Side-chain swaps in a nanobody against a Fic-like domain

The target is the Filamentation induced by cAMP protein Fic-like C-terminal domain-containing protein from Gammaproteobacteria.

Target sequence: MIHLPVHPKAQEIISDPVSDPVTNLLYLLEQEDLGTAQLMKALNISHRSYFRKAYLQVGLDLGLIVMTLPDKPNSRNQKYHLTSKGKQLLQQVKER

Starting nanobody, numbered sequentially along the chain: QVQLVESGGGLVQAGGSLRLSCAASGRTSGIYGQGWFRQAPGKERDIVAAIYYSLGLDYYADSVKGRFTISRDNAKNTVYLQMNSLKPEDTAVYYCNALTYDPGTGDHYASWGQGTQVTVSS

Predicted complex (target, then binder):
Amino acid sequence: MIHLPVHPKAQEIISDPVSDPVTNLLYLLEQEDLGTAQLMKALNISHRSYFRKAYLQVGLDLGLIVMTLPDKPNSRNQKYHLTSKGKQLLQQVKER
Amino acid sequence: QVQLVESGGGLVQAGGSLRLSCAASGRTSGIYGQGWFRQAPGKERDIVAAIYYSLGLDYYADSVKGRFTISRDNAKNTVYLQMNSLKPEDTAVYYCNALTYDPGTGDHYASWGQGTQVTVSS
């Protein structure tokens, strides 16, 4: 039985889905609704503006997450909730 | 670390097209996302488009949907942004970016290019 590995450069680009923060964001929210500070701490991400733009805004725009307090978008009590679409995407990632 | 070099910026008439390139070199292992941000004068750097490899999806900001396409050439280790139907509002410095996981430290970080100017004249 011969196993040929994926080309080294292609393999270097592909990250482990369970270990990356985008997938882990969805895993965390599958368990409970969490706020920005809680998510950043759990994901070991320190740059708040970048996290908001690259993670939260993207998740909101794609319909993967929603705000629990949509009428108060800047509230310090704001949390995020994983949508049905987000759960479906996460299930597809788990089955890979 | 990872070095990112943008190219393809310039001056173009409204309605025109440009293709930006972002060549990655150095330690490219652990990259789980790549994308483009832009910064207009007096504004914050905002996301334009991204590929999230682990999720198998592409993202586009609403302002560019249908006009911009992000793509990747694995053989060249290069990400592209095809920009069609350009508007004066698209004028900005465009930065490519890579999201990297370091399994040795457990840290996640972003790497940035130096930026390329895109100017769209009316």

All structures and binding outcomes here are computer predictions, not measurements.

Once D107→Q is introduced in CDR3, the nanobody is predicted to bind more tightly. The swap removes a negative charge, but both side chains hydrogen-bond to target loop residue N44, so the contacts do not explain the gain. This design becomes the baseline.

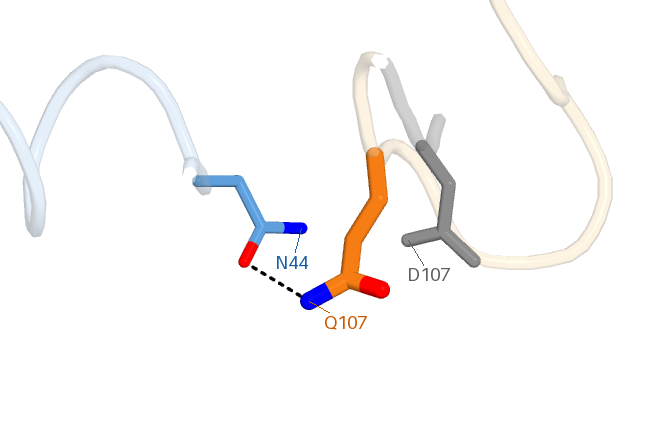
D107→Q beside target N44, with the old side chain gray, the new one orange and target residues blue. Throughout, dashed lines are the polar contacts of just the one model drawn; some don't hold up in repeat predictions, and the text doesn't count them.

The next design, L99→M + G106→D in CDR3, is computed to bind more strongly than the baseline. Leucine rests against target Y50, whereas methionine only grazes Y50 and Y55. Position 106 keeps its backbone hydrogen bond to target N44, while binder Q107 loses its bond there. Neither swap can be credited alone, and both are carried forward.

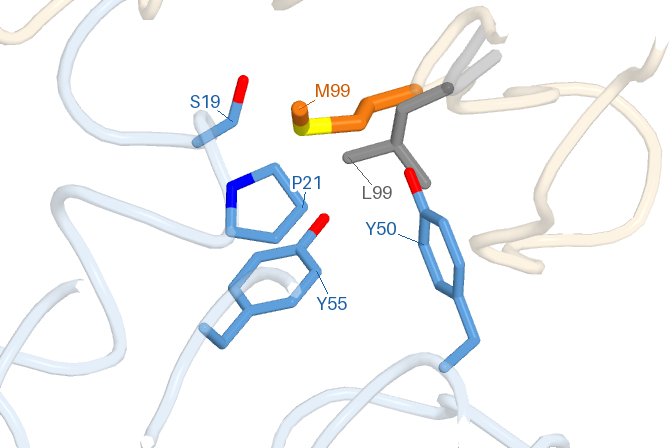
L99→M near target P21, Y50 and Y55.

If the binder undergoes D106→H, its complex is expected to form about as readily. The bond to target N44 survives, as it comes from the backbone, although binder H108 loses one to the backbone of target L43. The baseline keeps aspartate.

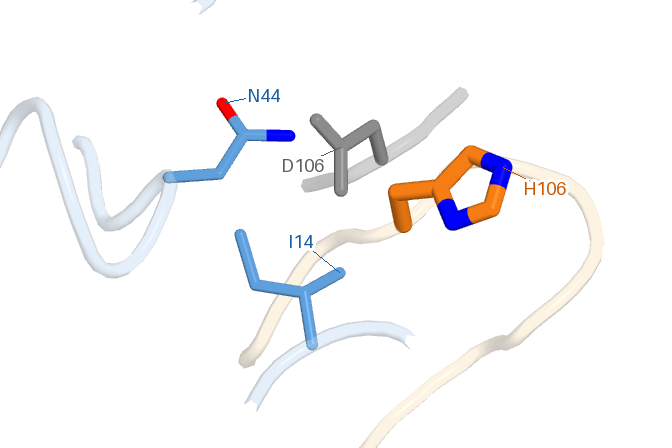
D106→H with target I14 and N44.

With Y53→K in CDR2, the modelled complex seems more loosely bound, so the swap is dropped. Tyrosine has no steady target contact, and lysine merely brushes target D20. Binder Q107 regains its bond to target N44, while binder H108 loses its bond to target L43. The tyrosine may help shape its own loop.

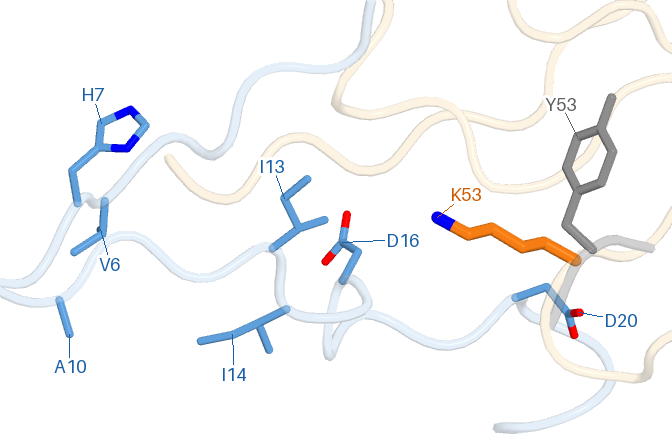
Y53→K near target I14, D16 and D20.

The sequence containing Y52→R, also in CDR2, is predicted to bind more loosely. Tyrosine lies against target V22 and V58 and hydrogen-bonds to the backbone of target A54. Arginine keeps that bond but trades the valines for target Y55 and a salt bridge with D20. The binder shifts and sheds other contacts, suggesting that the charge pair cannot replace the nonpolar fit. Tyrosine stays.

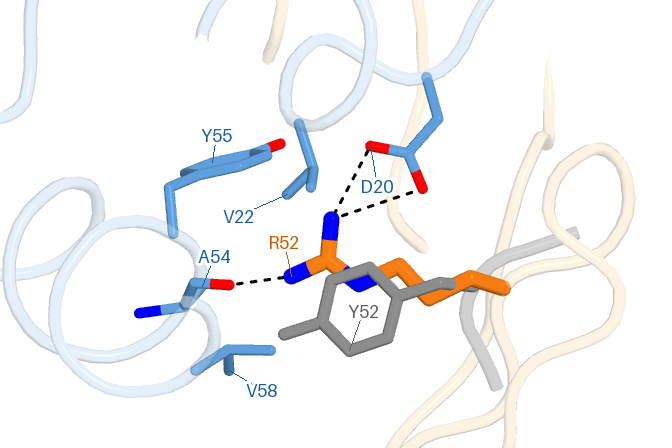
Y52→R among target D20, V22, A54, Y55 and V58.

Once Y52→F is introduced, predicted binding weakens. Phenylalanine still covers target V22 and V58 but has no hydroxyl to reach the A54 backbone. Taken with the arginine result, this suggests that the site needs both the ring and the hydrogen bond, and the baseline retains tyrosine.

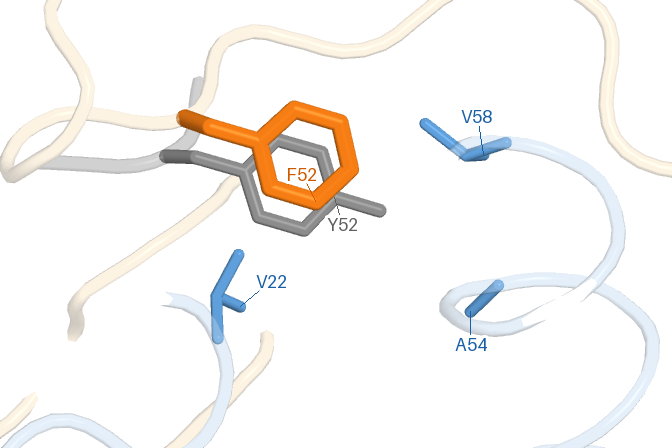
Y52→F with target V22, A54 and V58.

The D106→Q design is computed to bind about as strongly as the baseline, which stands. The backbone bond to target N44 again persists. Since histidine and glutamine both match aspartate, a negative charge here appears unnecessary.

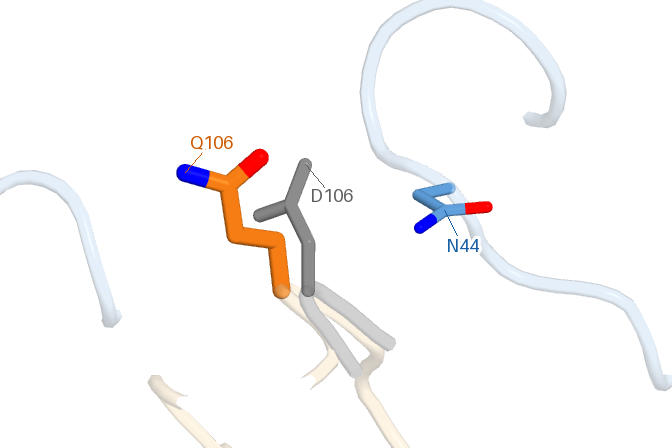
D106→Q beside target N44.

If the binder undergoes M99→Y, the complex is expected to form less readily. Where methionine makes only glancing contact, tyrosine presses on target D20, P21 and Y55 and hydrogen-bonds to Y55. However, the binder shifts, losing its E44 salt bridge to target K53, its S54 contact with target D20 and its D106 bond to target N44. The rigid ring probably fits only at these partners' expense, so methionine remains.

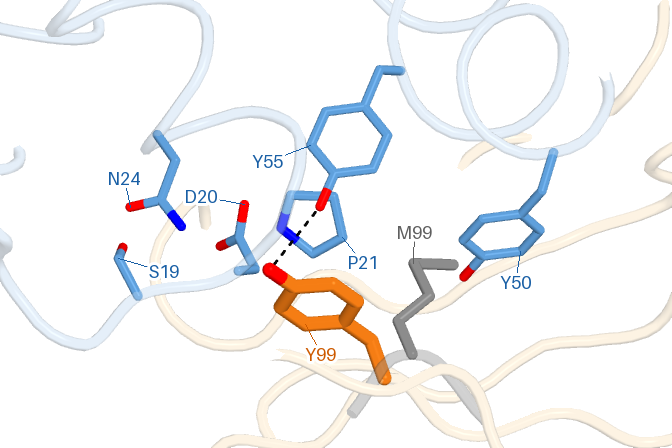
M99→Y among target D20, P21, Y50 and Y55.

With G56→W + Q107→D, the modelled complex seems about as tightly bound. In CDR2, tryptophan reaches target R96, where glycine has no steady contact. Aspartate restores a hydrogen bond to target N44, and binder Y101 meets target S19, but binder H108 loses its bond to target L43. The swaps could be individually neutral or could cancel, and neither is kept.

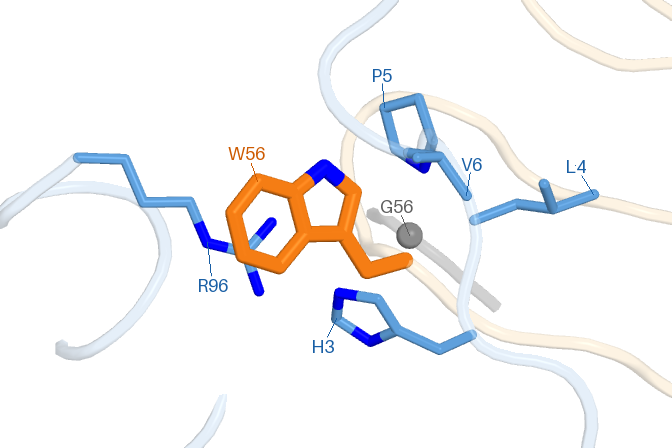
G56→W near target L4, P5 and R96.

The sequence containing Y32→P in CDR1 is predicted to bind more tightly and becomes the baseline. Tyrosine contacts target D20 and P21 and hydrogen-bonds to target Y55. Proline gives up that bond and sits against target V18, S19 and D20, with small contact changes elsewhere. Its compact ring may suit this stretch, or may stiffen the binder's loop.

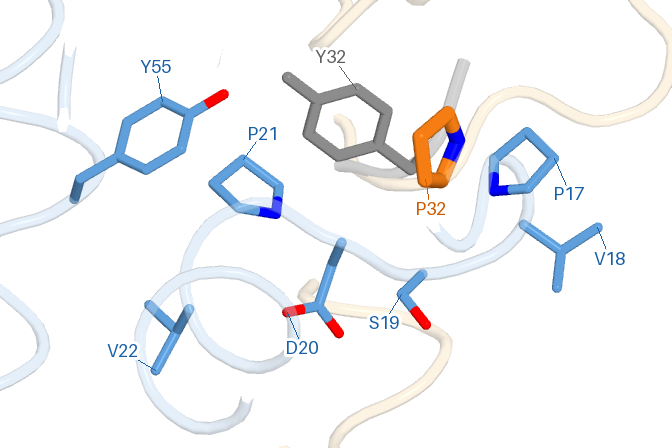
Y32→P near target V18, S19, D20, P21 and Y55.

Once M99→T is introduced, predicted binding becomes far weaker, and the swap is discarded. Threonine keeps methionine's current contact with target P21 and adds a hydrogen bond to target Y50, but binder S54 loses its hold on target S19 and D20. Both tyrosine and threonine add a bond here yet fare worse, so the site probably prefers a flexible, nonpolar side chain.

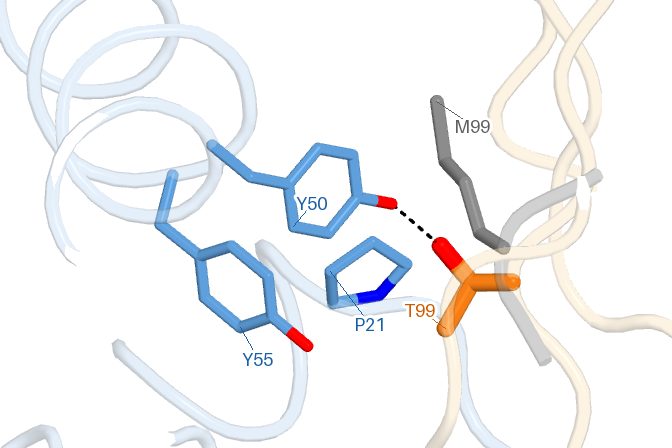
M99→T with target P21, Y50 and Y55.

The N97→F design, altered in CDR3, is computed to bind more strongly and is carried forward. Asparagine touches and hydrogen-bonds to target Y50, while phenylalanine offers it only nonpolar contact. The binder settles differently: its framework F37 moves from target Y50 to K53 and A54, and its I47 meets target V58, though some CDR contacts lapse. The gain may come from the aromatic pairing and this new seating together.

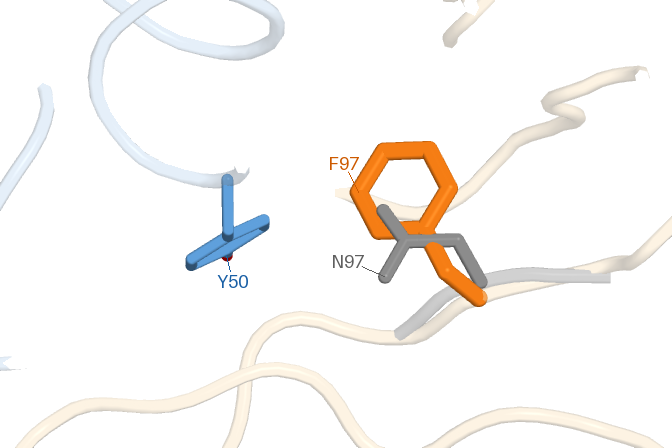
N97→F beside target Y50, with the old binder laid onto the new pose.

If the binder undergoes Q107→E, the complex is expected to form about as readily. Glutamine leans on target N44, whereas glutamate hydrogen-bonds to target S46, and binder I47 leaves target V58. A negative charge is evidently tolerable here, but the baseline keeps glutamine.

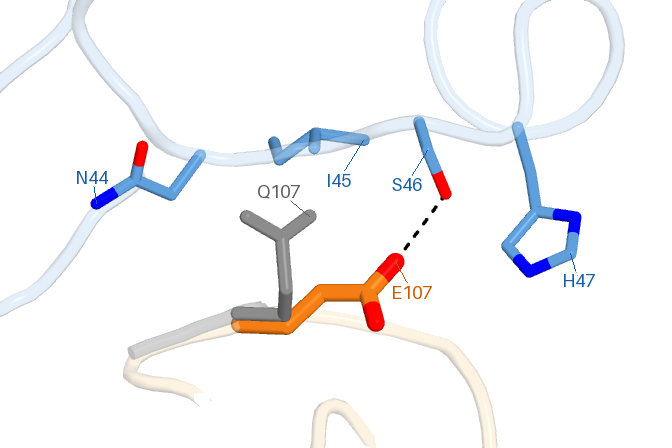
Q107→E near target N44, I45 and S46.

With G56→P + D106→L, the modelled complex seems more loosely bound. Glycine skims target R96, while proline contacts target L89. Leucine keeps the backbone bond to target N44 but cannot make the side-chain bond that aspartate now adds. The binder shifts, with its F37 leaving target A54 and its I47 moving from target V58 to K53. Either a constrained CDR2 or the lost bond could be responsible, and both swaps are dropped.

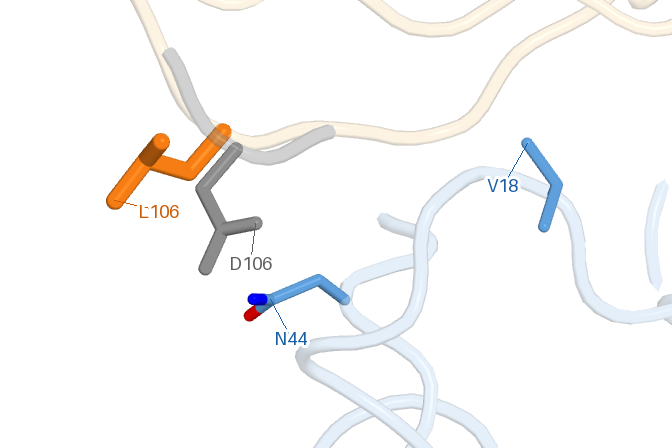
D106→L with target V18 and N44.

The sequence containing F97→Y is predicted to bind with roughly unchanged tightness. Either ring rests on target Y50, and the hydroxyl finds no new bond, suggesting that the ring is what matters. Binder I47 trades target V58 for K53. Phenylalanine stays.

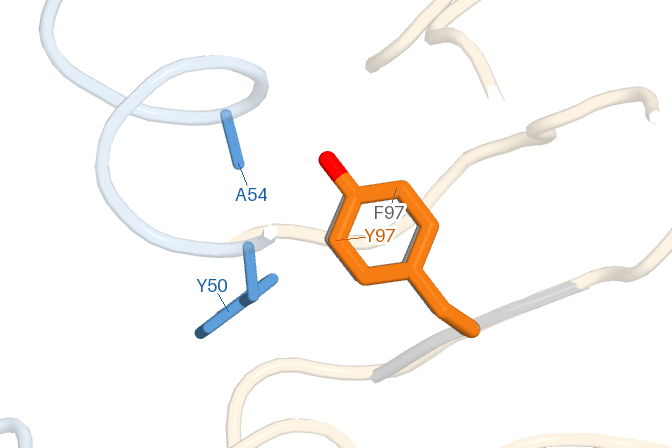
F97→Y with target Y50 and A54.

Once Y109→I is introduced in CDR3, predicted binding is essentially unchanged. Tyrosine hardly reaches target Y50, and isoleucine is similarly marginal near target H47 and Y50. Binder D106 loses both bonds to target N44, perhaps offset by a new one from binder Q107 to the target S46 backbone. The baseline stands.

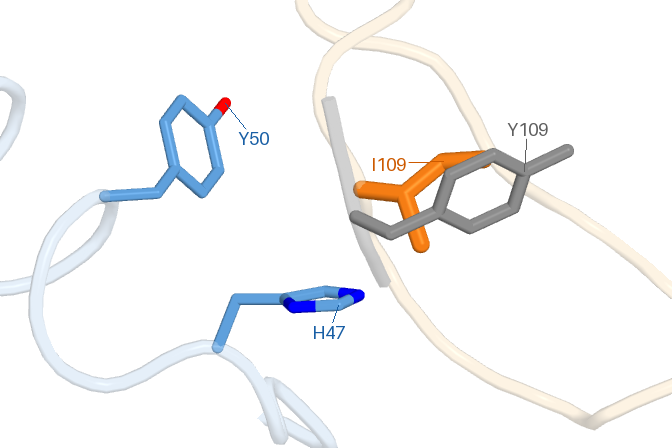
Y109→I near target H47 and Y50.

The L55→Q design, altered in CDR2, is computed to bind about as strongly as the baseline. Glutamine preserves leucine's contacts with target V22 and L89 and adds hydrogen bonds to target D20 and T23. Those bonds may only repay the cost of shedding water, and the framework also loses contact with target A54 and V58. Leucine is retained.

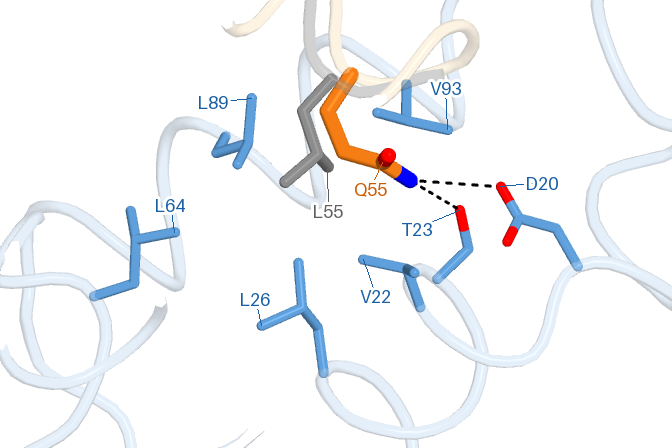
L55→Q among target D20, V22, T23 and L89.

The best design overall carries Y32→P + N97→F + L99→M + G106→D + D107→Q. It has a confidently modelled interface and is predicted to bind far better than the starting nanobody.

Final sequence: QVQLVESGGGLVQAGGSLRLSCAASGRTSGIPGQGWFRQAPGKERDIVAAIYYSLGLDYYADSVKGRFTISRDNAKNTVYLQMNSLKPEDTAVYYCFAMTYDPGTDQHYASWGQGTQVTVSS

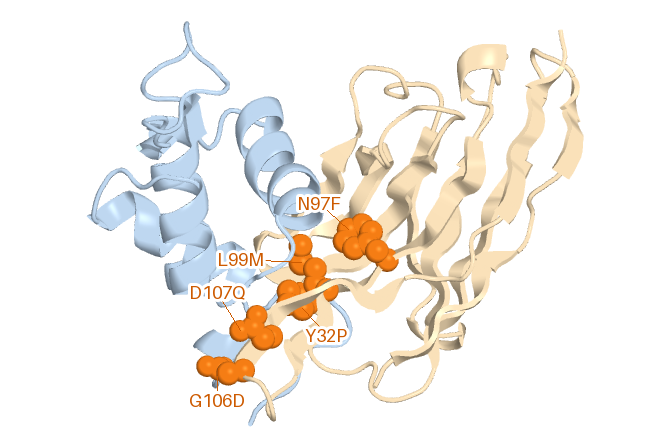
The final complex, with the target pale blue, the binder pale orange and side chains that differ from the start shown as orange spheres.

The predictions favor a binder that covers the target's helical surface with aromatic and nonpolar side chains. Binder position 52 wants tyrosine, which both contacts target V22 and V58 and bonds to the A54 backbone. Position 97 wants phenylalanine or tyrosine against target Y50, position 99 does best with methionine near target V22 and Y55, and position 32 prefers proline to tyrosine. Binder F37, I47, L57 and Y59, never varied, extend the cover across target A54, V58 and L62.

Polar contacts complete the modelled interface: binder D46 with target K53, binder S54 with target D20, binder Y59 with target D61, and binder residues 106 to 108 with target N44. Positions 106 and 107 accept several polar side chains, and 55 and 109 also allow some variation. The predictions argue against arginine or phenylalanine at 52, lysine at 53, tyrosine and especially threonine at 99, and proline at 56 combined with leucine at 106. An added hydrogen bond or salt bridge is no assurance of gain, particularly when it displaces contacts elsewhere.